Q: The target is the archaeal Ribonuclease P protein component 2.

Target sequence: MKDKPLPKSLREKKRYIAFQAYGQGIDQKAIGKAIYTSAGRLLGRLEMAKAGISIITFDEKTKKGILRVSTKYADHAKASLLFIQSIDDQETIVHSLVSSGMLKKAKAVLV

Starting minibinder: MSERERLVEEYVELAEFLEELGADPEDLAELVRAVDEAESVEDMARRRIPSLERIADGLDRLRQ

Structure prediction before any mutation:
């Protein structure tokens, strides 16, 4: 079944947050698990389901990536990054670089 | 403006956000002090900030 897409004004709005990690040996699976775990601690189960956090991409060389989240929870997602203090027992900082409703704008900082 | 200074500002913004959520002011002050005392981003990463864990635990309790 193929329904017409809803008008943009009626669709749930998303934010794309570009982020940077500092640490050794971080892969996409590890950073994704760390982000989901931290966001879960901050939001709890019900709100986490509403936030809909998704890792769009992560460059393991530059340690920059993009996550997508419901606009209502963008500040919670950004906060959850700073709660990460280690990944695989390696000291880590993760923080946001830019937040945008447009994926292309968020991707622009991943150079 | 240095990368360290920008990151310190992000932690200050985080502390303000966490205060709105009901986090303990002493833990927030400790968080800000710890990151402000770091000499570099690398130094920040080497630090383990115990107040962040207490803040996370405290916020979890407030939601219940």
């Amino acid at each position: 079944m193929k329904d017409k897409p809803l008008p943009k004004s009626l669709r749930e709005k998303k934010r794309y947050i570009a982020f940077q990690a500092y640490g050794q040996g971080i892969d996409q699976k590890a950073i994704g698990k760390a982000i989901y775990t931290s966001a879960g601690r901050l939001l709890g189960r019900l709100e986490m389901a509403k936030a809909g956090i998704s890792i769009i991409t992560f460059d393991e060389k530059t340690k920059k990536g993009i996550l997508r989240v419901s606009t209502k929870y963008a500040d919670h997602a950004k906060a959850s990054l700073l709660f990460i203090q280690s990944i695989d027992d390696q000291e880590t900082i993760v923080h946001s670089l830019v937040s945008s409703g447009m994926l292309k704008k968020a991707k622009a900082v991943l150079v | 403006m240095s990368e360290r200074e920008r990151l310190v500002e992000e932690y200050v913004e985080l502390a303000e956000f966490l205060e709105e959520l009901g986090a303990d002011p002493e833990d927030l002050a400790e968080l800000v002090r710890a990151v402000d005392e770091a000499e570099s981003v690398e130094d920040m990463a080497r630090r383990r900030i115990p107040s962040l864990e207490r803040i996370a635990d405290g916020l979890d309790r407030l939601r219940q």

All structures and changes in binding here come from prediction, not measurement.

What does L52->R do in the binder's third helix?

A: It is predicted to bind more weakly than the starting design. Like leucine, the arginine rests against target F83 and Q85, and it adds a hydrogen bond to the target's L82 backbone. However, binder E10 loses its hold on target H95. A charge may also suit the aromatic F83 surface less well than leucine does.

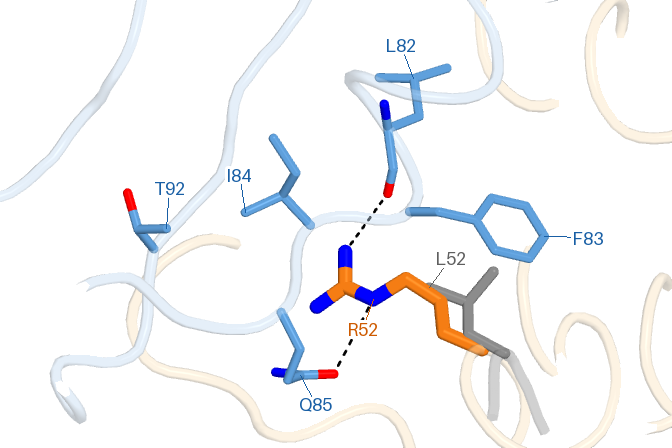
L52->R near target L82, F83 and Q85, with the old side chain gray, the new one orange and target residues blue. Dashes in these pictures mark polar contacts in a single prediction; the description keeps to bonds found in a majority of the models.

Q: How does V41->K, in the same helix, fare?

A: It underperforms in silico. The lysine keeps valine's contact with target Y22 and donates a hydrogen bond to target H95, but binder E10 loses its own bond to that histidine. The exchange may gain nothing while placing a charge at a nonpolar contact.

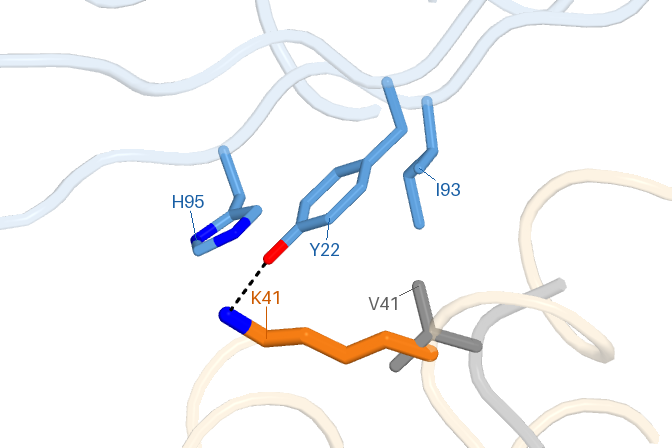
V41->K with target Y22, I93 and H95.

Q: What about E10->S, in the first helix?

A: Predicted affinity is higher, and this design becomes the parent. Glutamate both leans on target H95, a strand residue, and hydrogen-bonds to it, while serine keeps just the bond. A small, neutral side chain may supply that bond at less cost in burying charge.

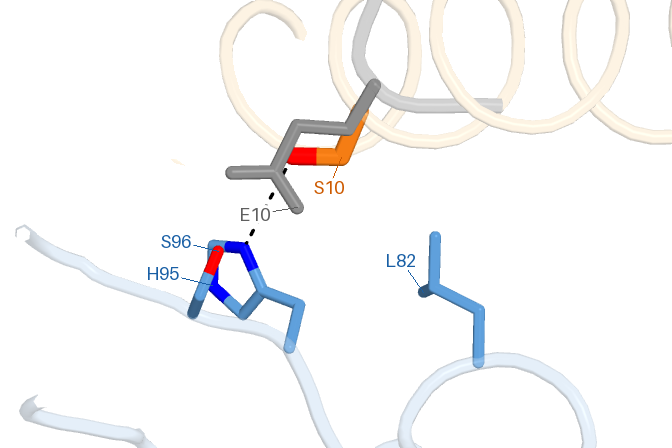
E10->S beside target L82, H95 and S96.

Q: And R48->Y, in the third helix?

A: The predicted effect is strongly negative. The arginine only grazes target Q85 and S86, yet with tyrosine the complex has no reliable modelled arrangement. Such light contacts do not explain so large a loss, though a rigid ring may fit poorly where a flexible chain can adapt.

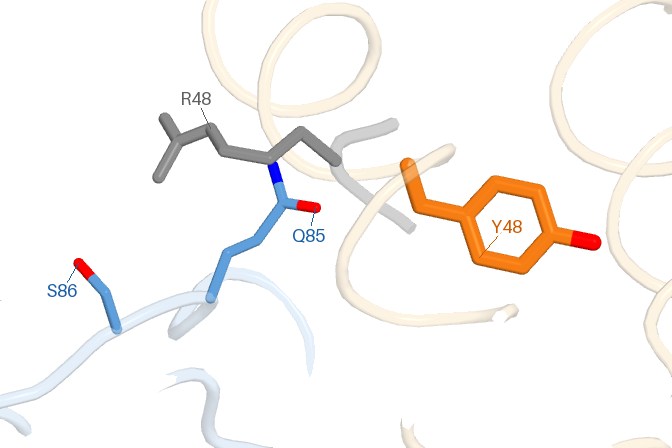
R48->Y, overlaid on the parent's pose, near target Q85 and S86.

Q: What happens with E3->P, near the binder's N-terminus?

A: It is predicted to destabilize the complex. Glutamate lies against the ring of target Y22, whereas proline hardly reaches it. Proline is often tolerated at the start of a helix, so the diminished contact is the likelier cause.

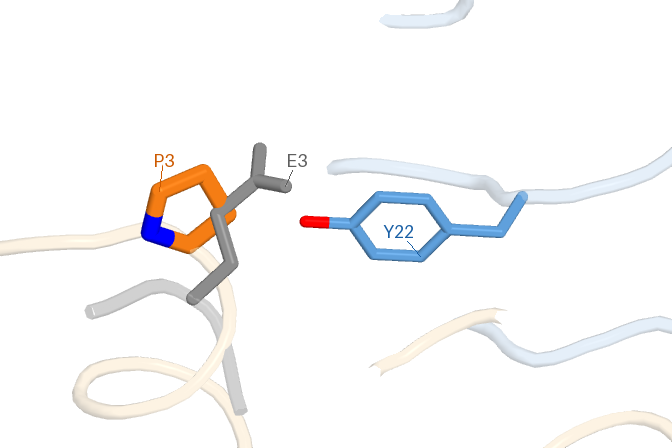
E3->P next to target Y22.

Q: What comes of S10->Q/L59->D, one replacement in each of those helices?

A: The pair underperforms the parent in silico. Glutamine trades serine's bond to target H95 for bonds to target S96 and its backbone. Binder L59 brushes target L42, while the aspartate finds no lasting partner. Elsewhere, binder E53 gains a hydrogen bond to target Q85, and binder R63 slips off target L43. Either replacement could be responsible.

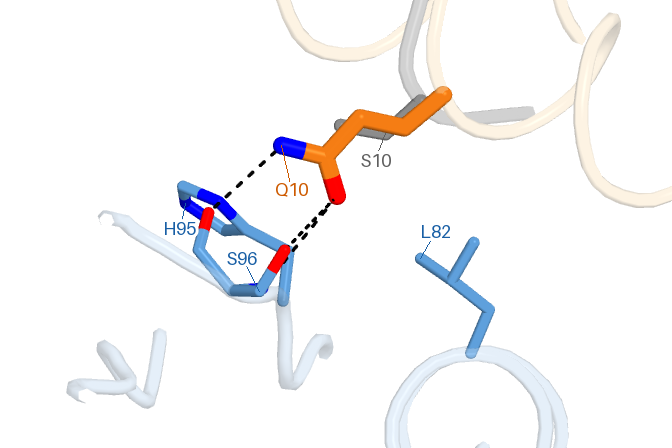
S10->Q with target L82, H95 and S96.

Q: How does D60->E, late in the third helix, compare?

A: It is predicted to bind more tightly and is carried forward. Aspartate scarcely meets R41, on a target helix, but glutamate forms a salt bridge with it. The charge is unchanged, so the extra methylene probably provides the necessary reach.

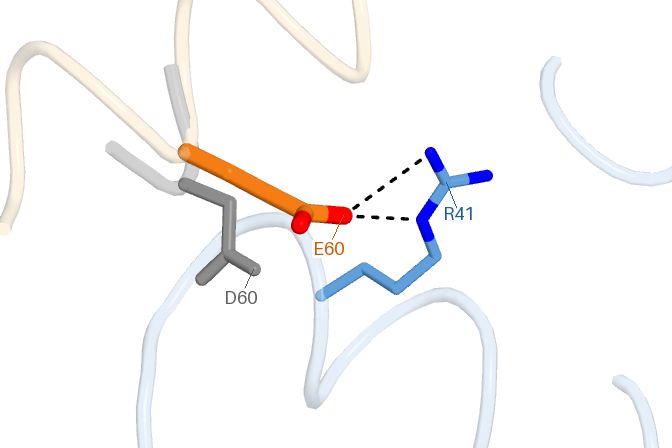
D60->E and target R41.

Q: What does I49->K do, earlier in that helix?

A: The predicted effect is positive, making this the new parent. Isoleucine's hydrogen bond to target Q85 involves backbone, while lysine lies along target E91 and forms a salt bridge with it. Binder R48 also gains hydrogen bonds to the backbone of target L82, I84 and T92, although binder L7 leaves target I93. Both the charge pairing on the E91 loop and the newly engaged arginine plausibly help.

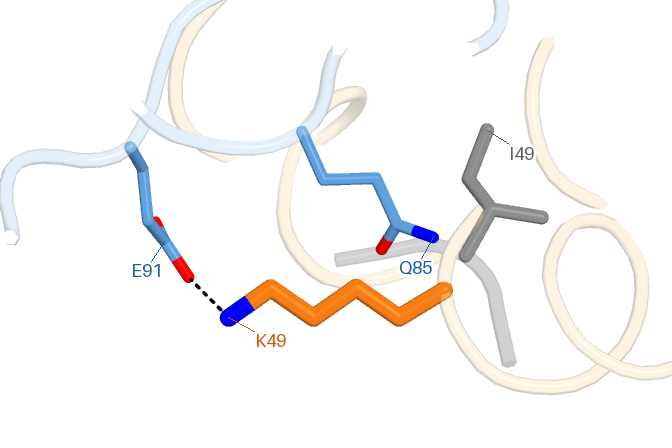
I49->K with target Q85 and E91.

Q: And E3->D/Y11->F, both in the first helix?

A: This design outperforms the parent in silico and takes its place. Aspartate keeps the contact with target Y22 and adds a hydrogen bond to it. Phenylalanine sits on target L82 as tyrosine does, without a hydroxyl to accommodate by that nonpolar side chain. Binder L7 returns to target I93, and binder S10 now touches target L82. The credit cannot be divided between the two replacements.

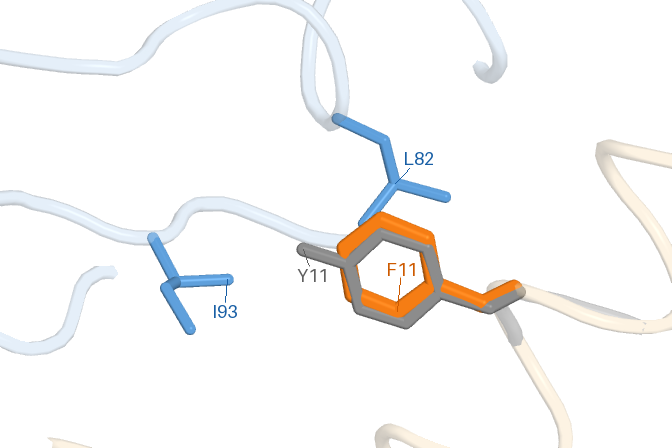
Y11->F beside target L82 and I93.

Q: What is the result of I55->D, in the third helix?

A: Predicted affinity is much lower. Both side chains touch target F83, but aspartate brings a charge to an aromatic face that probably cannot compensate it for lost water. Binder K49 also stops lying against target E91.

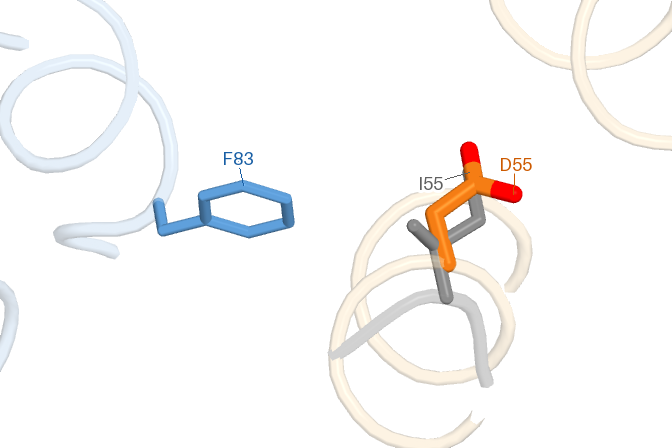
I55->D against target F83.

Q: How about F17->Q, in the first helix?

A: It is predicted to bind far more weakly. The phenylalanine ring covers D75, H76 and A79 on a target helix, whereas glutamine only skims D75 and A79. Binder S10 loses packing against target H95, and binder I55 against target F83. A flexible, polar chain seems a poor substitute for the broad ring.

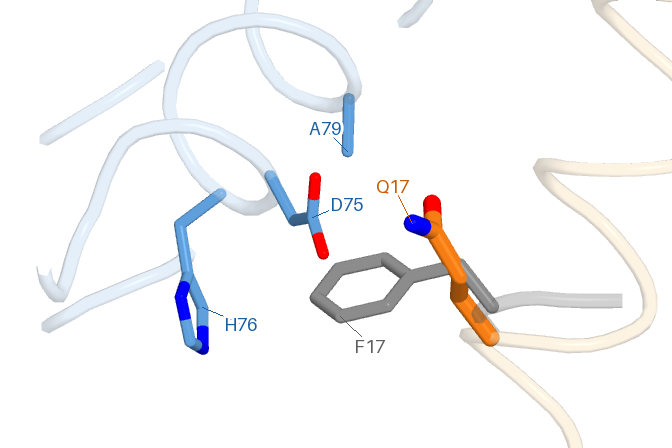
F17->Q with target D75, H76 and A79.

Q: What does position 55 do with I55->T?

A: Predicted affinity is essentially unchanged, so the parent keeps isoleucine. Threonine still contacts target F83. It is branched like isoleucine and, unlike aspartate, uncharged, which suggests that this position accepts some polarity but not a negative charge.

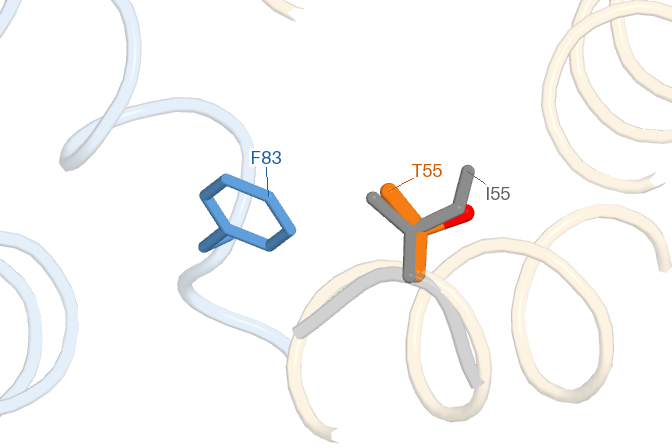
I55->T against target F83.

Q: And position 17 with F17->M?

A: It underperforms in silico, though less severely than glutamine. Methionine holds target H76 and A79 but gives up D75, and binder K49 loses its packing on target E91. A long nonpolar chain appears to replace only part of the ring's surface.

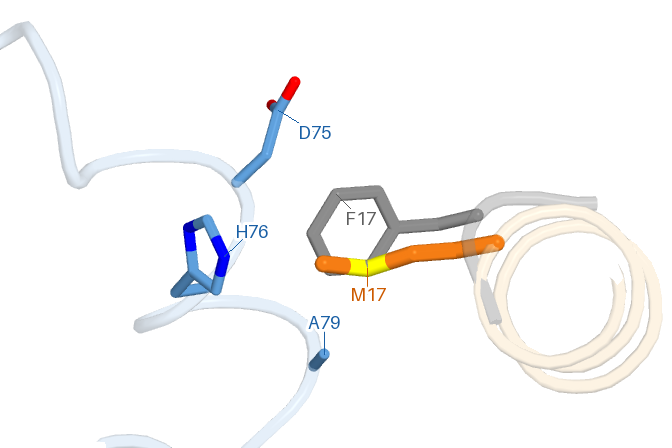
F17->M near target D75, H76 and A79.

Q: What follows from R48->G?

A: It is predicted to destabilize the complex greatly. In this parent, the arginine hydrogen-bonds to the backbone of target I84 and T92 and rests on Q85, while glycine makes no persistent contact. The first helix also changes partners: binder S10 moves from target H95 to S96, binder L7 leaves target Y22, and binder L14 meets target D75. With the tyrosine result, this suggests that arginine's long, flexible donor chain suits these loops. Glycine may also loosen the helix.

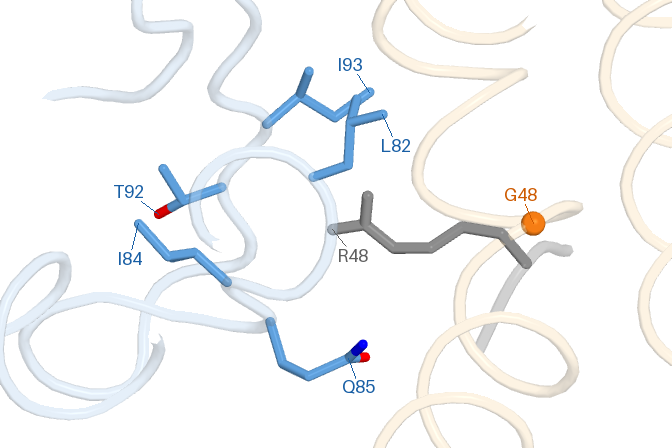
R48->G with target I84, Q85 and T92.

Q: How does D3->E/K49->I, restoring two starting residues, fare?

A: Predicted affinity is lower. Glutamate touches target Y22 without aspartate's hydrogen bond, and isoleucine touches target Q85 and E91 without lysine's salt bridge. Binder R46 and E53 gain packing on target E91 and Q85, respectively, but binder L7 loses it on target I93, and binder S10 on target L82 and H95. The result agrees with the earlier gain from lysine alone, but does not isolate position 3.

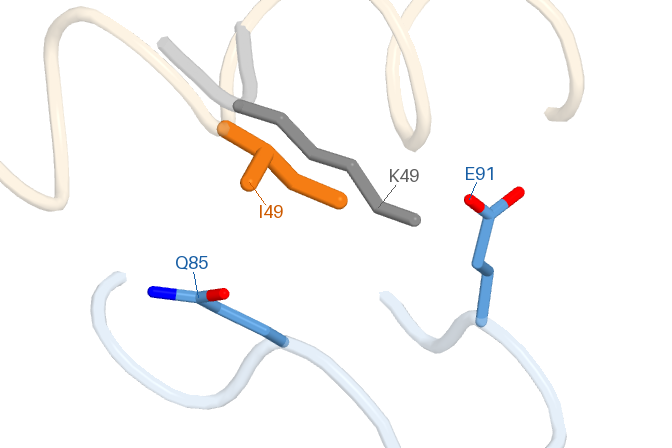
K49->I beside target Q85 and E91.

Q: What about F17->I?

A: The predicted effect is negative, and large. Of the ring's partners on the target, isoleucine keeps D75 and loses H76 and A79. Being nonpolar is evidently not enough. Methionine, which keeps H76 and A79, suffers less than isoleucine or glutamine, so covering that pair probably matters.

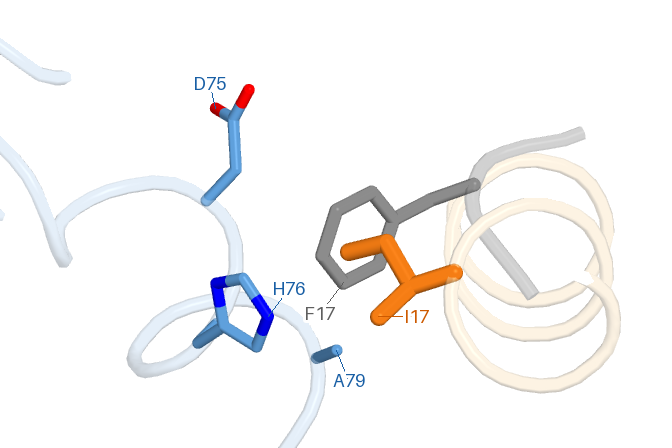
F17->I with target D75, H76 and A79.

Q: What does L21->V/R46->A do, in the first and third helices?

A: The predicted effect is neutral, and the parent stays. Leucine has only a glancing contact with target H76, and valine has no stable one. Arginine and alanine both sit at the fringe of target E91. Both positions look peripheral, although opposing effects could cancel.

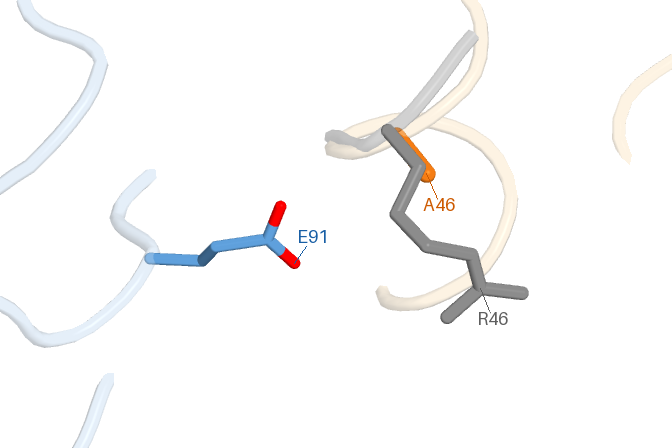
R46->A near target E91.

Q: And A56->M, in the third helix?

A: It performs on a par with the parent in silico and is not carried forward. Alanine touches target F83, while methionine also reaches target R41 and L42. The added contact may be offset by the cost of ordering a flexible side chain.

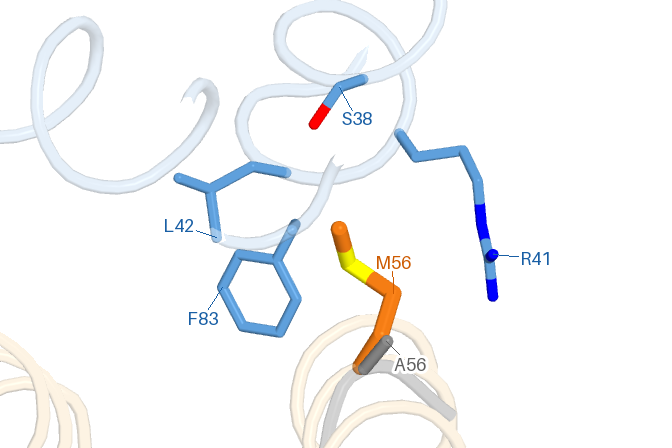
A56->M among target R41, L42 and F83.

Q: Which design is the best overall?

A: The one carrying E3->D/E10->S/Y11->F/I49->K/D60->E. It is predicted to bind far more tightly than the starting design, and its interface is modelled with confidence.

Final sequence: MSDRERLVESFVELAEFLEELGADPEDLAELVRAVDEAESVEDMARRRKPSLERIADGLERLRQ

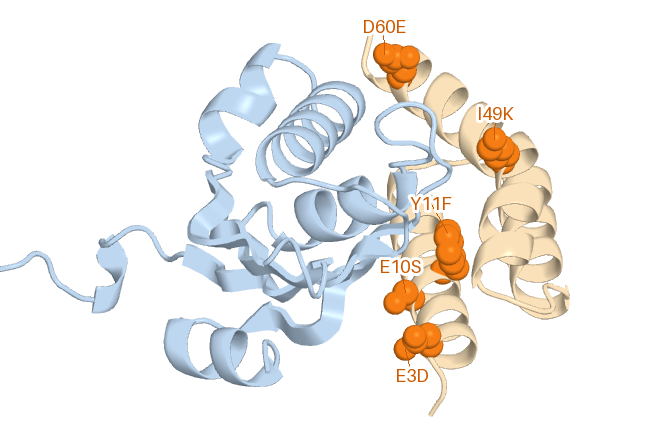
The whole final complex, with the target pale blue, the binder pale orange and the side chains that differ from the start as orange spheres.

Q: What does this target want from a binder?

A: The predictions favor a nonpolar center bordered by well-placed polar groups. Binder F11, L14, L18, L52, I55 and A56 cover the target's helical A79, L82 and F83, while binder F17 spans target D75, H76 and A79 better than any alternative tried. Binder L7, V41, M44 and A45 cover the strand surface around target Y22 and I93.

Around that center, the predictions favor a small hydrogen-bonding serine at binder position 10 for target H95, arginine at 48 for the backbone of target I84 and T92, lysine at 49 for target E91, and glutamate at 60, which joins binder E53 and D57 around target R41. Binder D3 bonds to target Y22, though its benefit is seen only together with F11.

They disfavor lysine at binder position 41, arginine at 52 and especially aspartate at 55, all charges against aromatic target residues. They also weigh against proline at 3 and against giving up the ring at 17 or the arginine at 48. Threonine at 55, methionine at 56 and the paired trimming of 21 and 46 are tolerated without predicted gain.